Scientist: The binder covers a surface of a Rotaria PB1 domain-containing protein, formed mostly by strands, with nearby loops and part of a helix.

The target is: MANQLDVLATIEANLQQAIQRKKPQEQIKTLKFEFDGQIRACCLSKSFTYSDLLQCIKKLFGHRILLSIDLIQCLFSRDNILRLSITNDEDLNKVLAISEINGSNKLNFLLIRKKSHIILLHLYC

The starting binder is: VTIKDKEAYKLYKQNQSEFIDFMDEFAQENNIRFMVSPDDDGGDLNVVLYGEQSDEELKELYDIFFEAFKKLVQ

Co-folded model of the target and the binder:
């Protein structure tokens, strides 16, 4: 009985040590997007480009979705008051830097729909 | 691996943010990546899982996730 308990304790200690020595989790960002009340998500590596962001949006919402999007914003607070617009890699790098400082692996994006000026023009011409 | 799930589609549409947040937590615990996107025409939820695990292991992980999610939203 005591020898079996010693063996089990040794096995448990070795398992806990192996778990602690595991490499850190891969640096993955979960990108959560909201467009017209639809919420979809994908994962990208921690350091992705603006082009990667657009490709992810097209994968999730269809390749023509960018024709309907006026603005991409990253939201940082539950009130959605703190937000940054993203139009290029420079904007995205600021967002990624803030994410690193906050220690967050999840990014919340709001995709804002374009107004259709072409439809209005046809109606008044 | 790509999973198309009609039952999950219904629960996802009712609980979109919760489904994704729970999937994200599950994915971190199991060291996997994911993509979640509905197919509204077919009424299927497309869930893509990838990682070091085999396709069969990823399918088992999905089943575990979805059973847990169903209990969460009960």

How do they meet?

Colleague: The binder's second helix lies across the target's strands, and its second strand pairs with the backbone of target Ala41 and Cys43. All these structures are computed rather than measured, so every effect on binding is a prediction.

Scientist: Would M35P be expected to raise or lower binding?

Colleague: Lower it sharply, most likely. Binder Met35, in the pairing strand, rests against target Cys42, Lys59 and Leu60. With proline, no reliable complex emerges. Its ring may distort the strand, besides covering less surface.

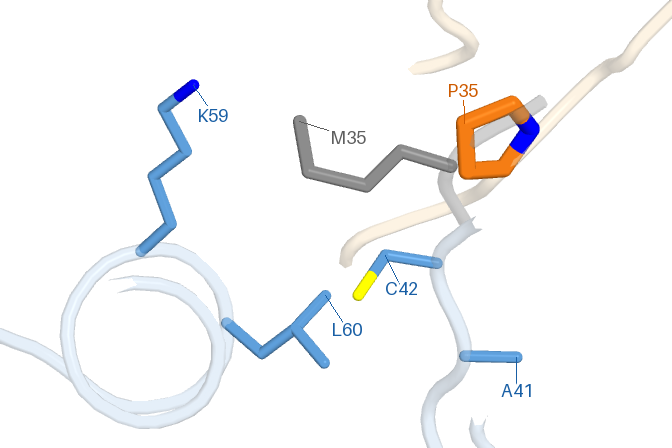
M35P overlaid on the earlier pose, with the old side chain gray, the new orange, and target Ala41, Cys42, Lys59 and Leu60 blue. Throughout, dashed lines are the polar contacts of just the one model drawn; the description keeps to bonds found in a majority of the models.

Scientist: Help me understand how Q28R affects recognition of the target.

Colleague: Predicted recognition improves greatly, making this the running best. Binder Gln28, in the second helix, offered only a backbone hydrogen bond to target Gln25. Arginine bonds to Thr30 and the backbones of Gln25, Ile28 and Asn105, and leans on Asn105. Its reach and multiple donors probably suit this cluster of acceptors. Binder Asn31 also gains a bond to Gln25.

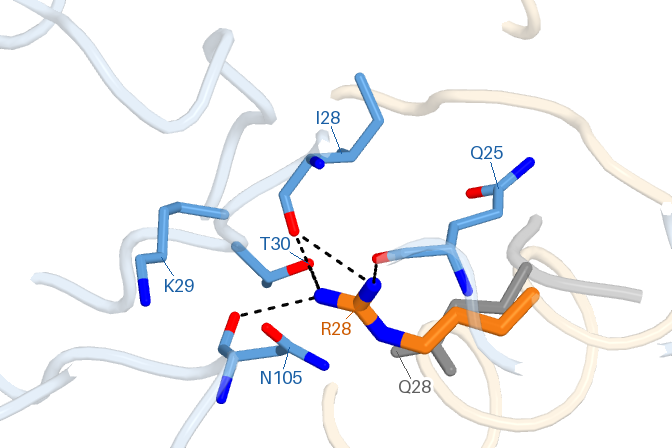
Q28R beside target Gln25, Ile28, Thr30 and Asn105.

Scientist: Characterise the outcome of P38A.

Colleague: Improved binding is predicted, and we keep it alongside Arg28. Binder Pro38, further along the pairing strand, lay against target Arg40; alanine hydrogen-bonds to it through the backbone. Binder Asp40 trades a bond to target Gln38 for a salt bridge with Arg40, and binder Ser37 settles against target Leu60, though Asn31 loses its bond. A freer backbone may permit this rearrangement.

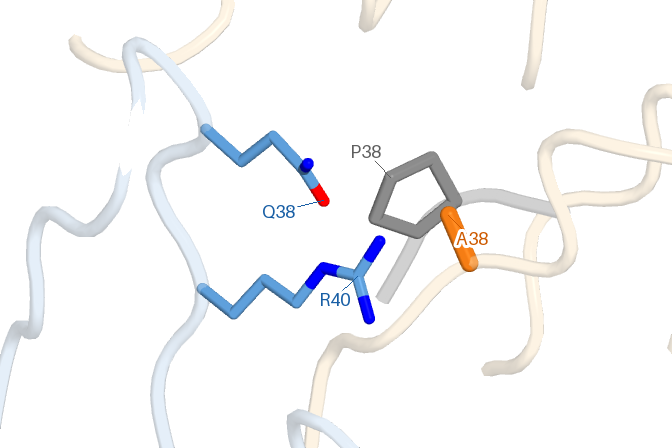
P38A beside target Gln38 and Arg40.

Scientist: Is predicted binding gained or reduced with E29P?

Colleague: Neither, by prediction, so Glu29 stays. At this position in the binder's second helix, neither residue keeps a steady hold on the target.

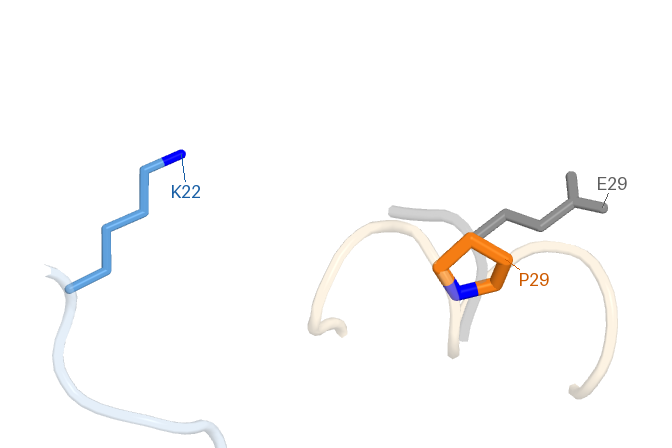
E29P with target Lys22.

Scientist: Relative to the running best, would Y12E be expected to raise or lower binding?

Colleague: Lower it, most likely. Tyr12, in the binder's first helix, hydrogen-bonds to the backbone of target Ile39. Glutamate only grazes that residue, presumably being too short and lacking a hydroxyl. Binder Gln16 gains contact with target Gln38, but Ser37 loses its bonds to target Arg40 and Leu60.

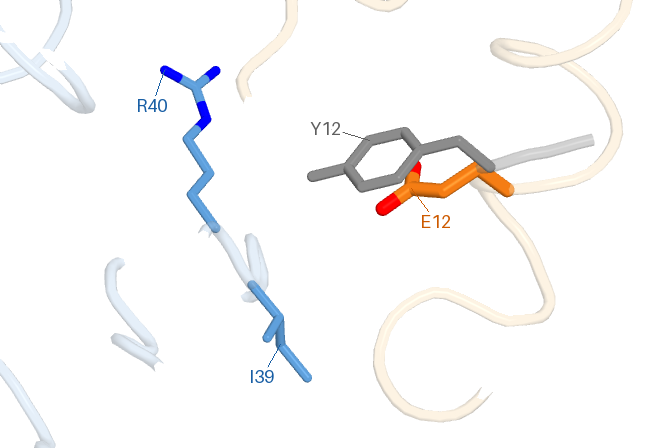
Y12E near target Ile39 and Arg40.

Scientist: What does L45A do to recognition?

Colleague: Recognition improves in the model, and this becomes the running best. Neither residue, in the binder's third strand, steadily touches the target. Binder Gln16 now rests on target Gln38, but that also happens with Y12E, so the contacts don't explain the gain.

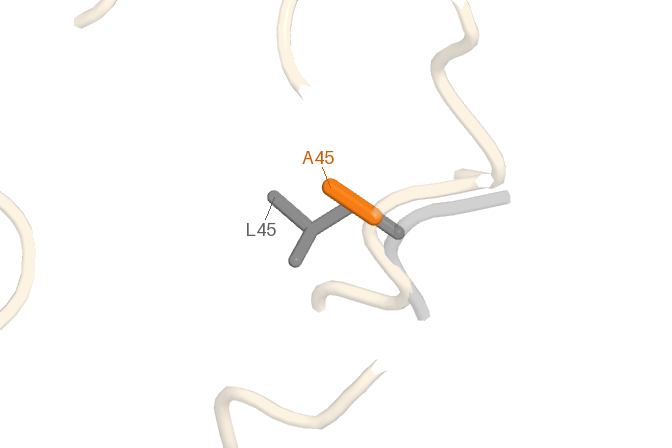
L45A, with no target residue near enough to draw.

Scientist: How would you characterise D21G?

Colleague: Severely impaired binding is predicted. Asp21, in the binder's second helix, forms salt bridges with target Lys32 and Lys106. Glycine loses both and may loosen the helix. Binder Asp24 picks up Lys106, apparently without compensating.

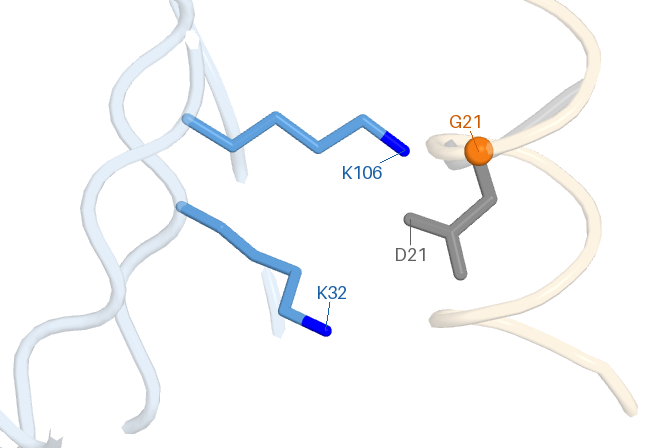
D21G beside target Lys32 and Lys106.

Scientist: Is modelled binding gained or reduced with N31G?

Colleague: It's expected to be unchanged, so Asn31 stays. In the running best, this binder loop residue again hydrogen-bonds to target Gln25, which glycine scarcely reaches. That bond seems dispensable.

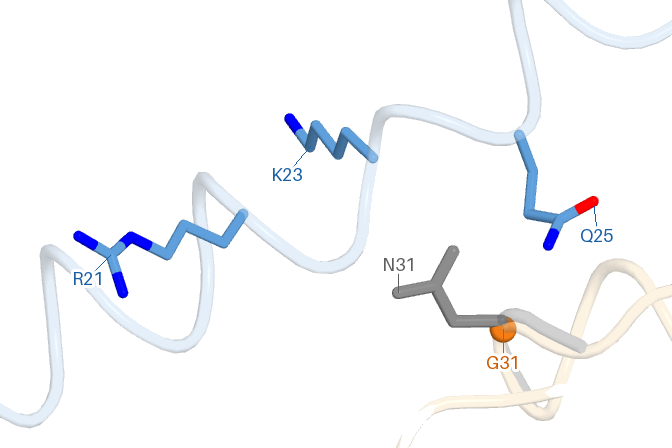
N31G near target Arg21, Lys23 and Gln25.

Scientist: Would M35P be predicted to raise or lower binding now, with Arg28, Ala38 and Ala45 present?

Colleague: Lower it greatly, the prediction says. Binder Met35 covers target Cys42 and Leu60; proline retains only Cys42. Binder Ser37 also loses its bonds to target Arg40 and Leu60 and its packing against Leu60. Again, proline seems to disturb the strand beyond its own position.

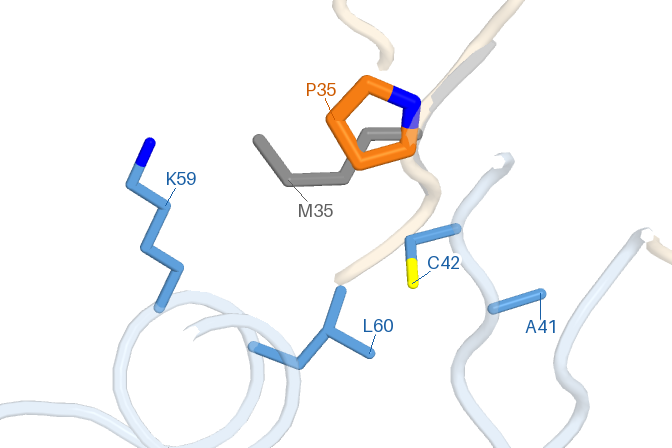
M35P beside target Ala41, Cys42, Lys59 and Leu60.

Scientist: How does D24N affect recognition?

Colleague: Predicted recognition suffers. Asp24, in the binder's second helix, touches and hydrogen-bonds to target Thr30. Asparagine does both and adds a bond to Asn105, while binder Ser37 loses packing against target Leu60. The negative charge may matter near target Lys106, beyond what the hydrogen bonds suggest.

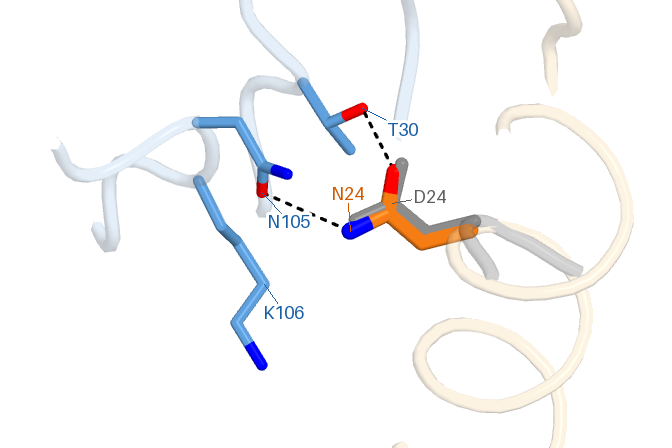
D24N beside target Thr30, Asn105 and Lys106.

Scientist: Describe the outcome of I20Y.

Colleague: Binding is predicted to be badly impaired. Ile20, in the binder's second helix, nestles among target Lys32, Ile39, Arg40 and Ala41. Tyrosine yields no trustworthy arrangement, probably because its ring is too large for that space.

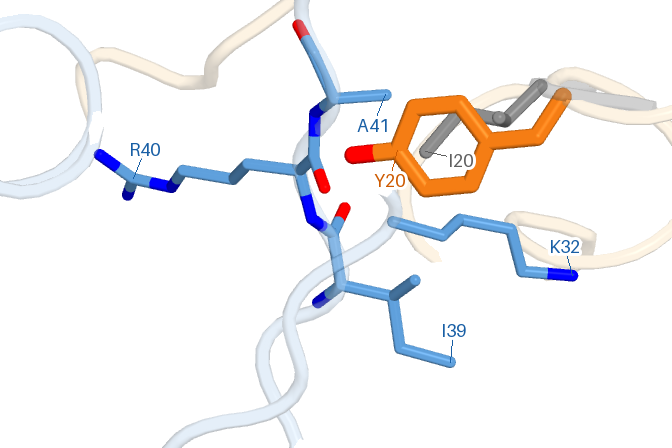
I20Y overlaid on the earlier pose, among target Lys32, Ile39, Arg40 and Ala41.

Scientist: Is F34A expected to gain or lose binding?

Colleague: It loses a great deal, by prediction. Binder Phe34 packs against target Thr30 and Cys43 and pairs with the Cys43 backbone. Alanine could in principle still pair, yet no dependable complex appears, suggesting the ring supports the interface or the binder's fold.

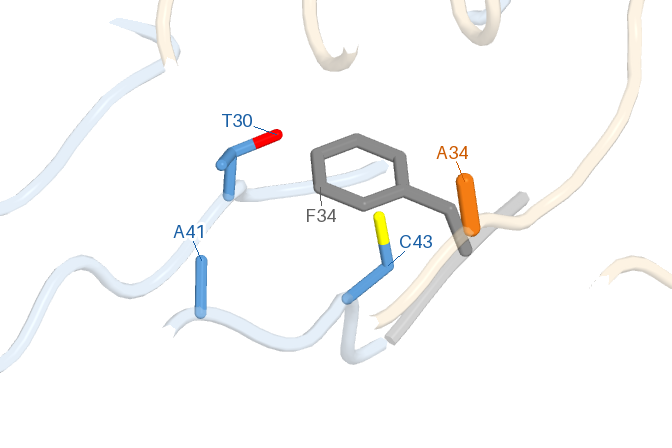
F34A overlaid on the earlier pose, with target Thr30, Ala41 and Cys43.

Scientist: Is R33M expected to raise or lower binding?

Colleague: Neither, most likely, so Arg33 stays. In the binder's pairing strand, arginine and methionine both lie against target Ile28 and Cys43. The nonpolar stretch of arginine's side chain probably does the work.

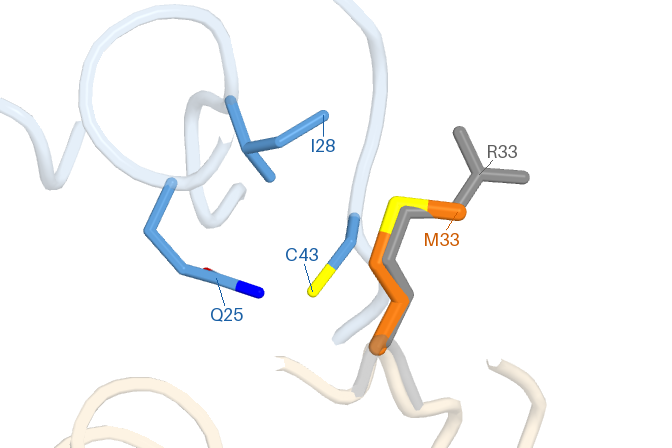
R33M near target Gln25, Ile28 and Cys43.

Scientist: I wonder what A38R does to recognition.

Colleague: Modelled recognition looks essentially the same, so Ala38 stays. Arginine contacts target Gln38 but gives up the backbone bond to target Arg40 and brings two positive charges close. Binder Ser37 exchanges its Leu60 contacts and Arg40 bond for packing against Arg40. Gains and losses may cancel.

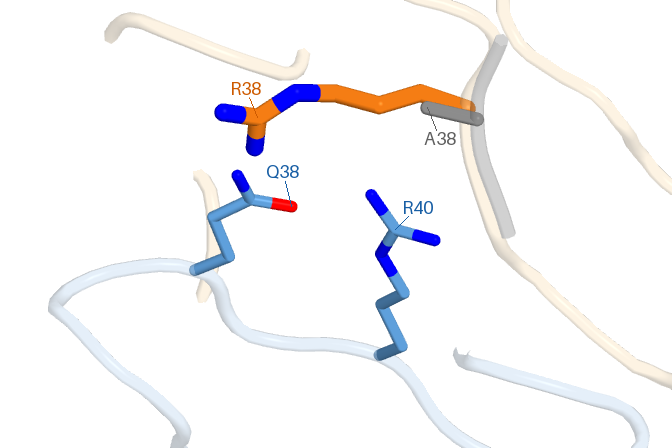
A38R beside target Gln38 and Arg40.

Scientist: And how would you characterise A38Y?

Colleague: Impaired binding is expected. Tyrosine keeps the binder's backbone bond to target Arg40 and touches target Gln38, while binder Ser37 shifts just as with arginine. The contacts don't explain why tyrosine fares worse; perhaps its rigid ring is harder to accommodate.

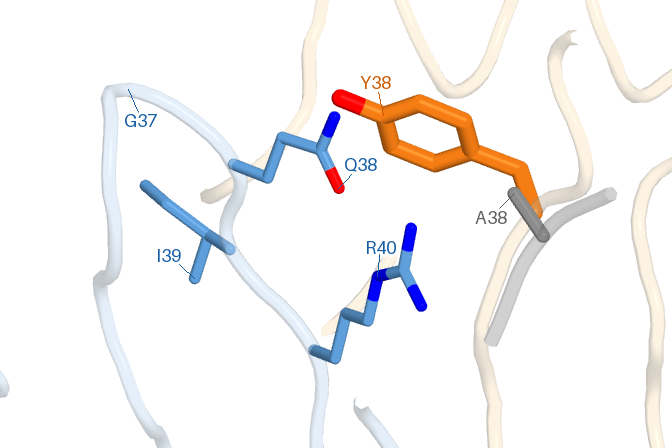
A38Y with the old binder overlaid on the new pose, near target Gly37, Gln38, Ile39 and Arg40.

Scientist: Is predicted binding gained or reduced with R33L?

Colleague: Neither, in the model, and the running best stands. Like methionine, leucine preserves the binder's packing against target Ile28 and Cys43, again suggesting that charge is unnecessary here.

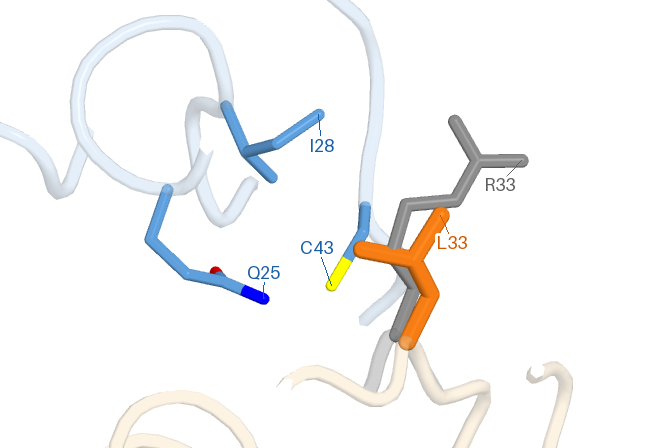
R33L near target Gln25, Ile28 and Cys43.

Scientist: Would R28N be expected to raise or lower binding?

Colleague: Lower it, most likely. Binder Arg28 bonds to target Gln25, Ile28, Thr30 and Asn105, whereas asparagine makes no lasting contact. Like the original glutamine, it can donate hydrogen bonds but seems too short to span these acceptors.

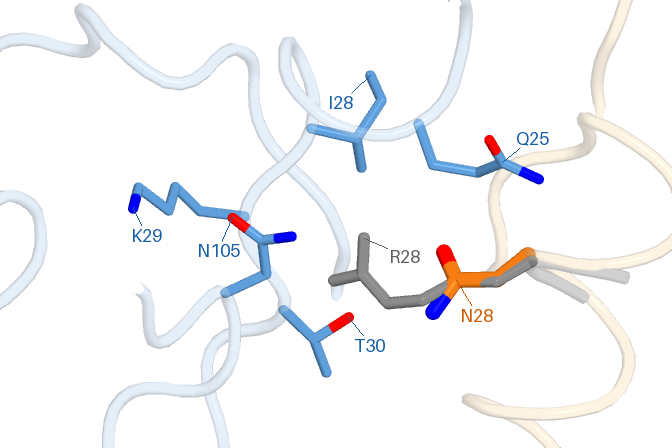
R28N beside target Gln25, Ile28, Thr30 and Asn105.

Scientist: Which design is best overall?

Colleague: The one carrying Q28R, P38A and L45A, with a confidently modelled interface and far better predicted binding than the start.

Its sequence is: VTIKDKEAYKLYKQNQSEFIDFMDEFARENNIRFMVSADDDGGDANVVLYGEQSDEELKELYDIFFEAFKKLVQ

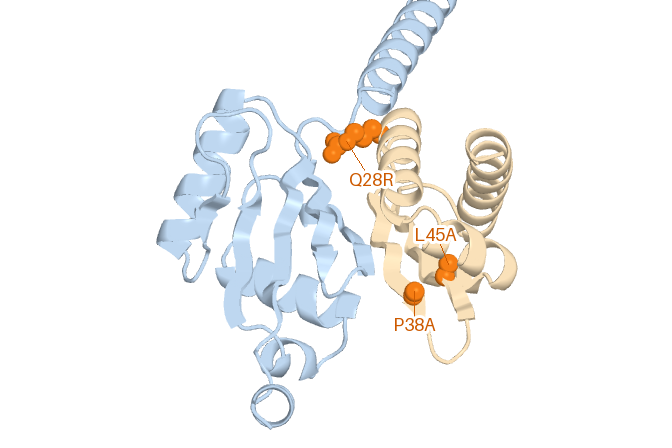
The final complex, with the target pale blue, the binder pale orange and the mutated side chains as orange spheres.

Scientist: So what does this target want from a binder?

Colleague: The predictions favor a helix and a pairing strand working together. On the binder's helix, they favor compact, nonpolar Ile20 against target Ile39 and Ala41, acidic Asp21 between Lys32 and Lys106, acidic Asp24 by Thr30, and a long donor, Arg28, reaching the target's backbone. Binder Tyr12 adds a bond to the Ile39 backbone.

On the binder's strand, they favor aromatic Phe34 against target Thr30 and Cys43, and Met35 over Cys42 and Leu60. Binder position 33 accepts arginine, methionine or leucine, and position 38 does well with alanine, though arginine is comparable. Alanine at 45 helps for unclear reasons, while 29 and 31 tolerate the mutations tried.

They argue against proline at binder positions 35 or 38, tyrosine at 20 or 38, shorter side chains at 12, 28 or 34, and removing the negative charge at 21 or 24.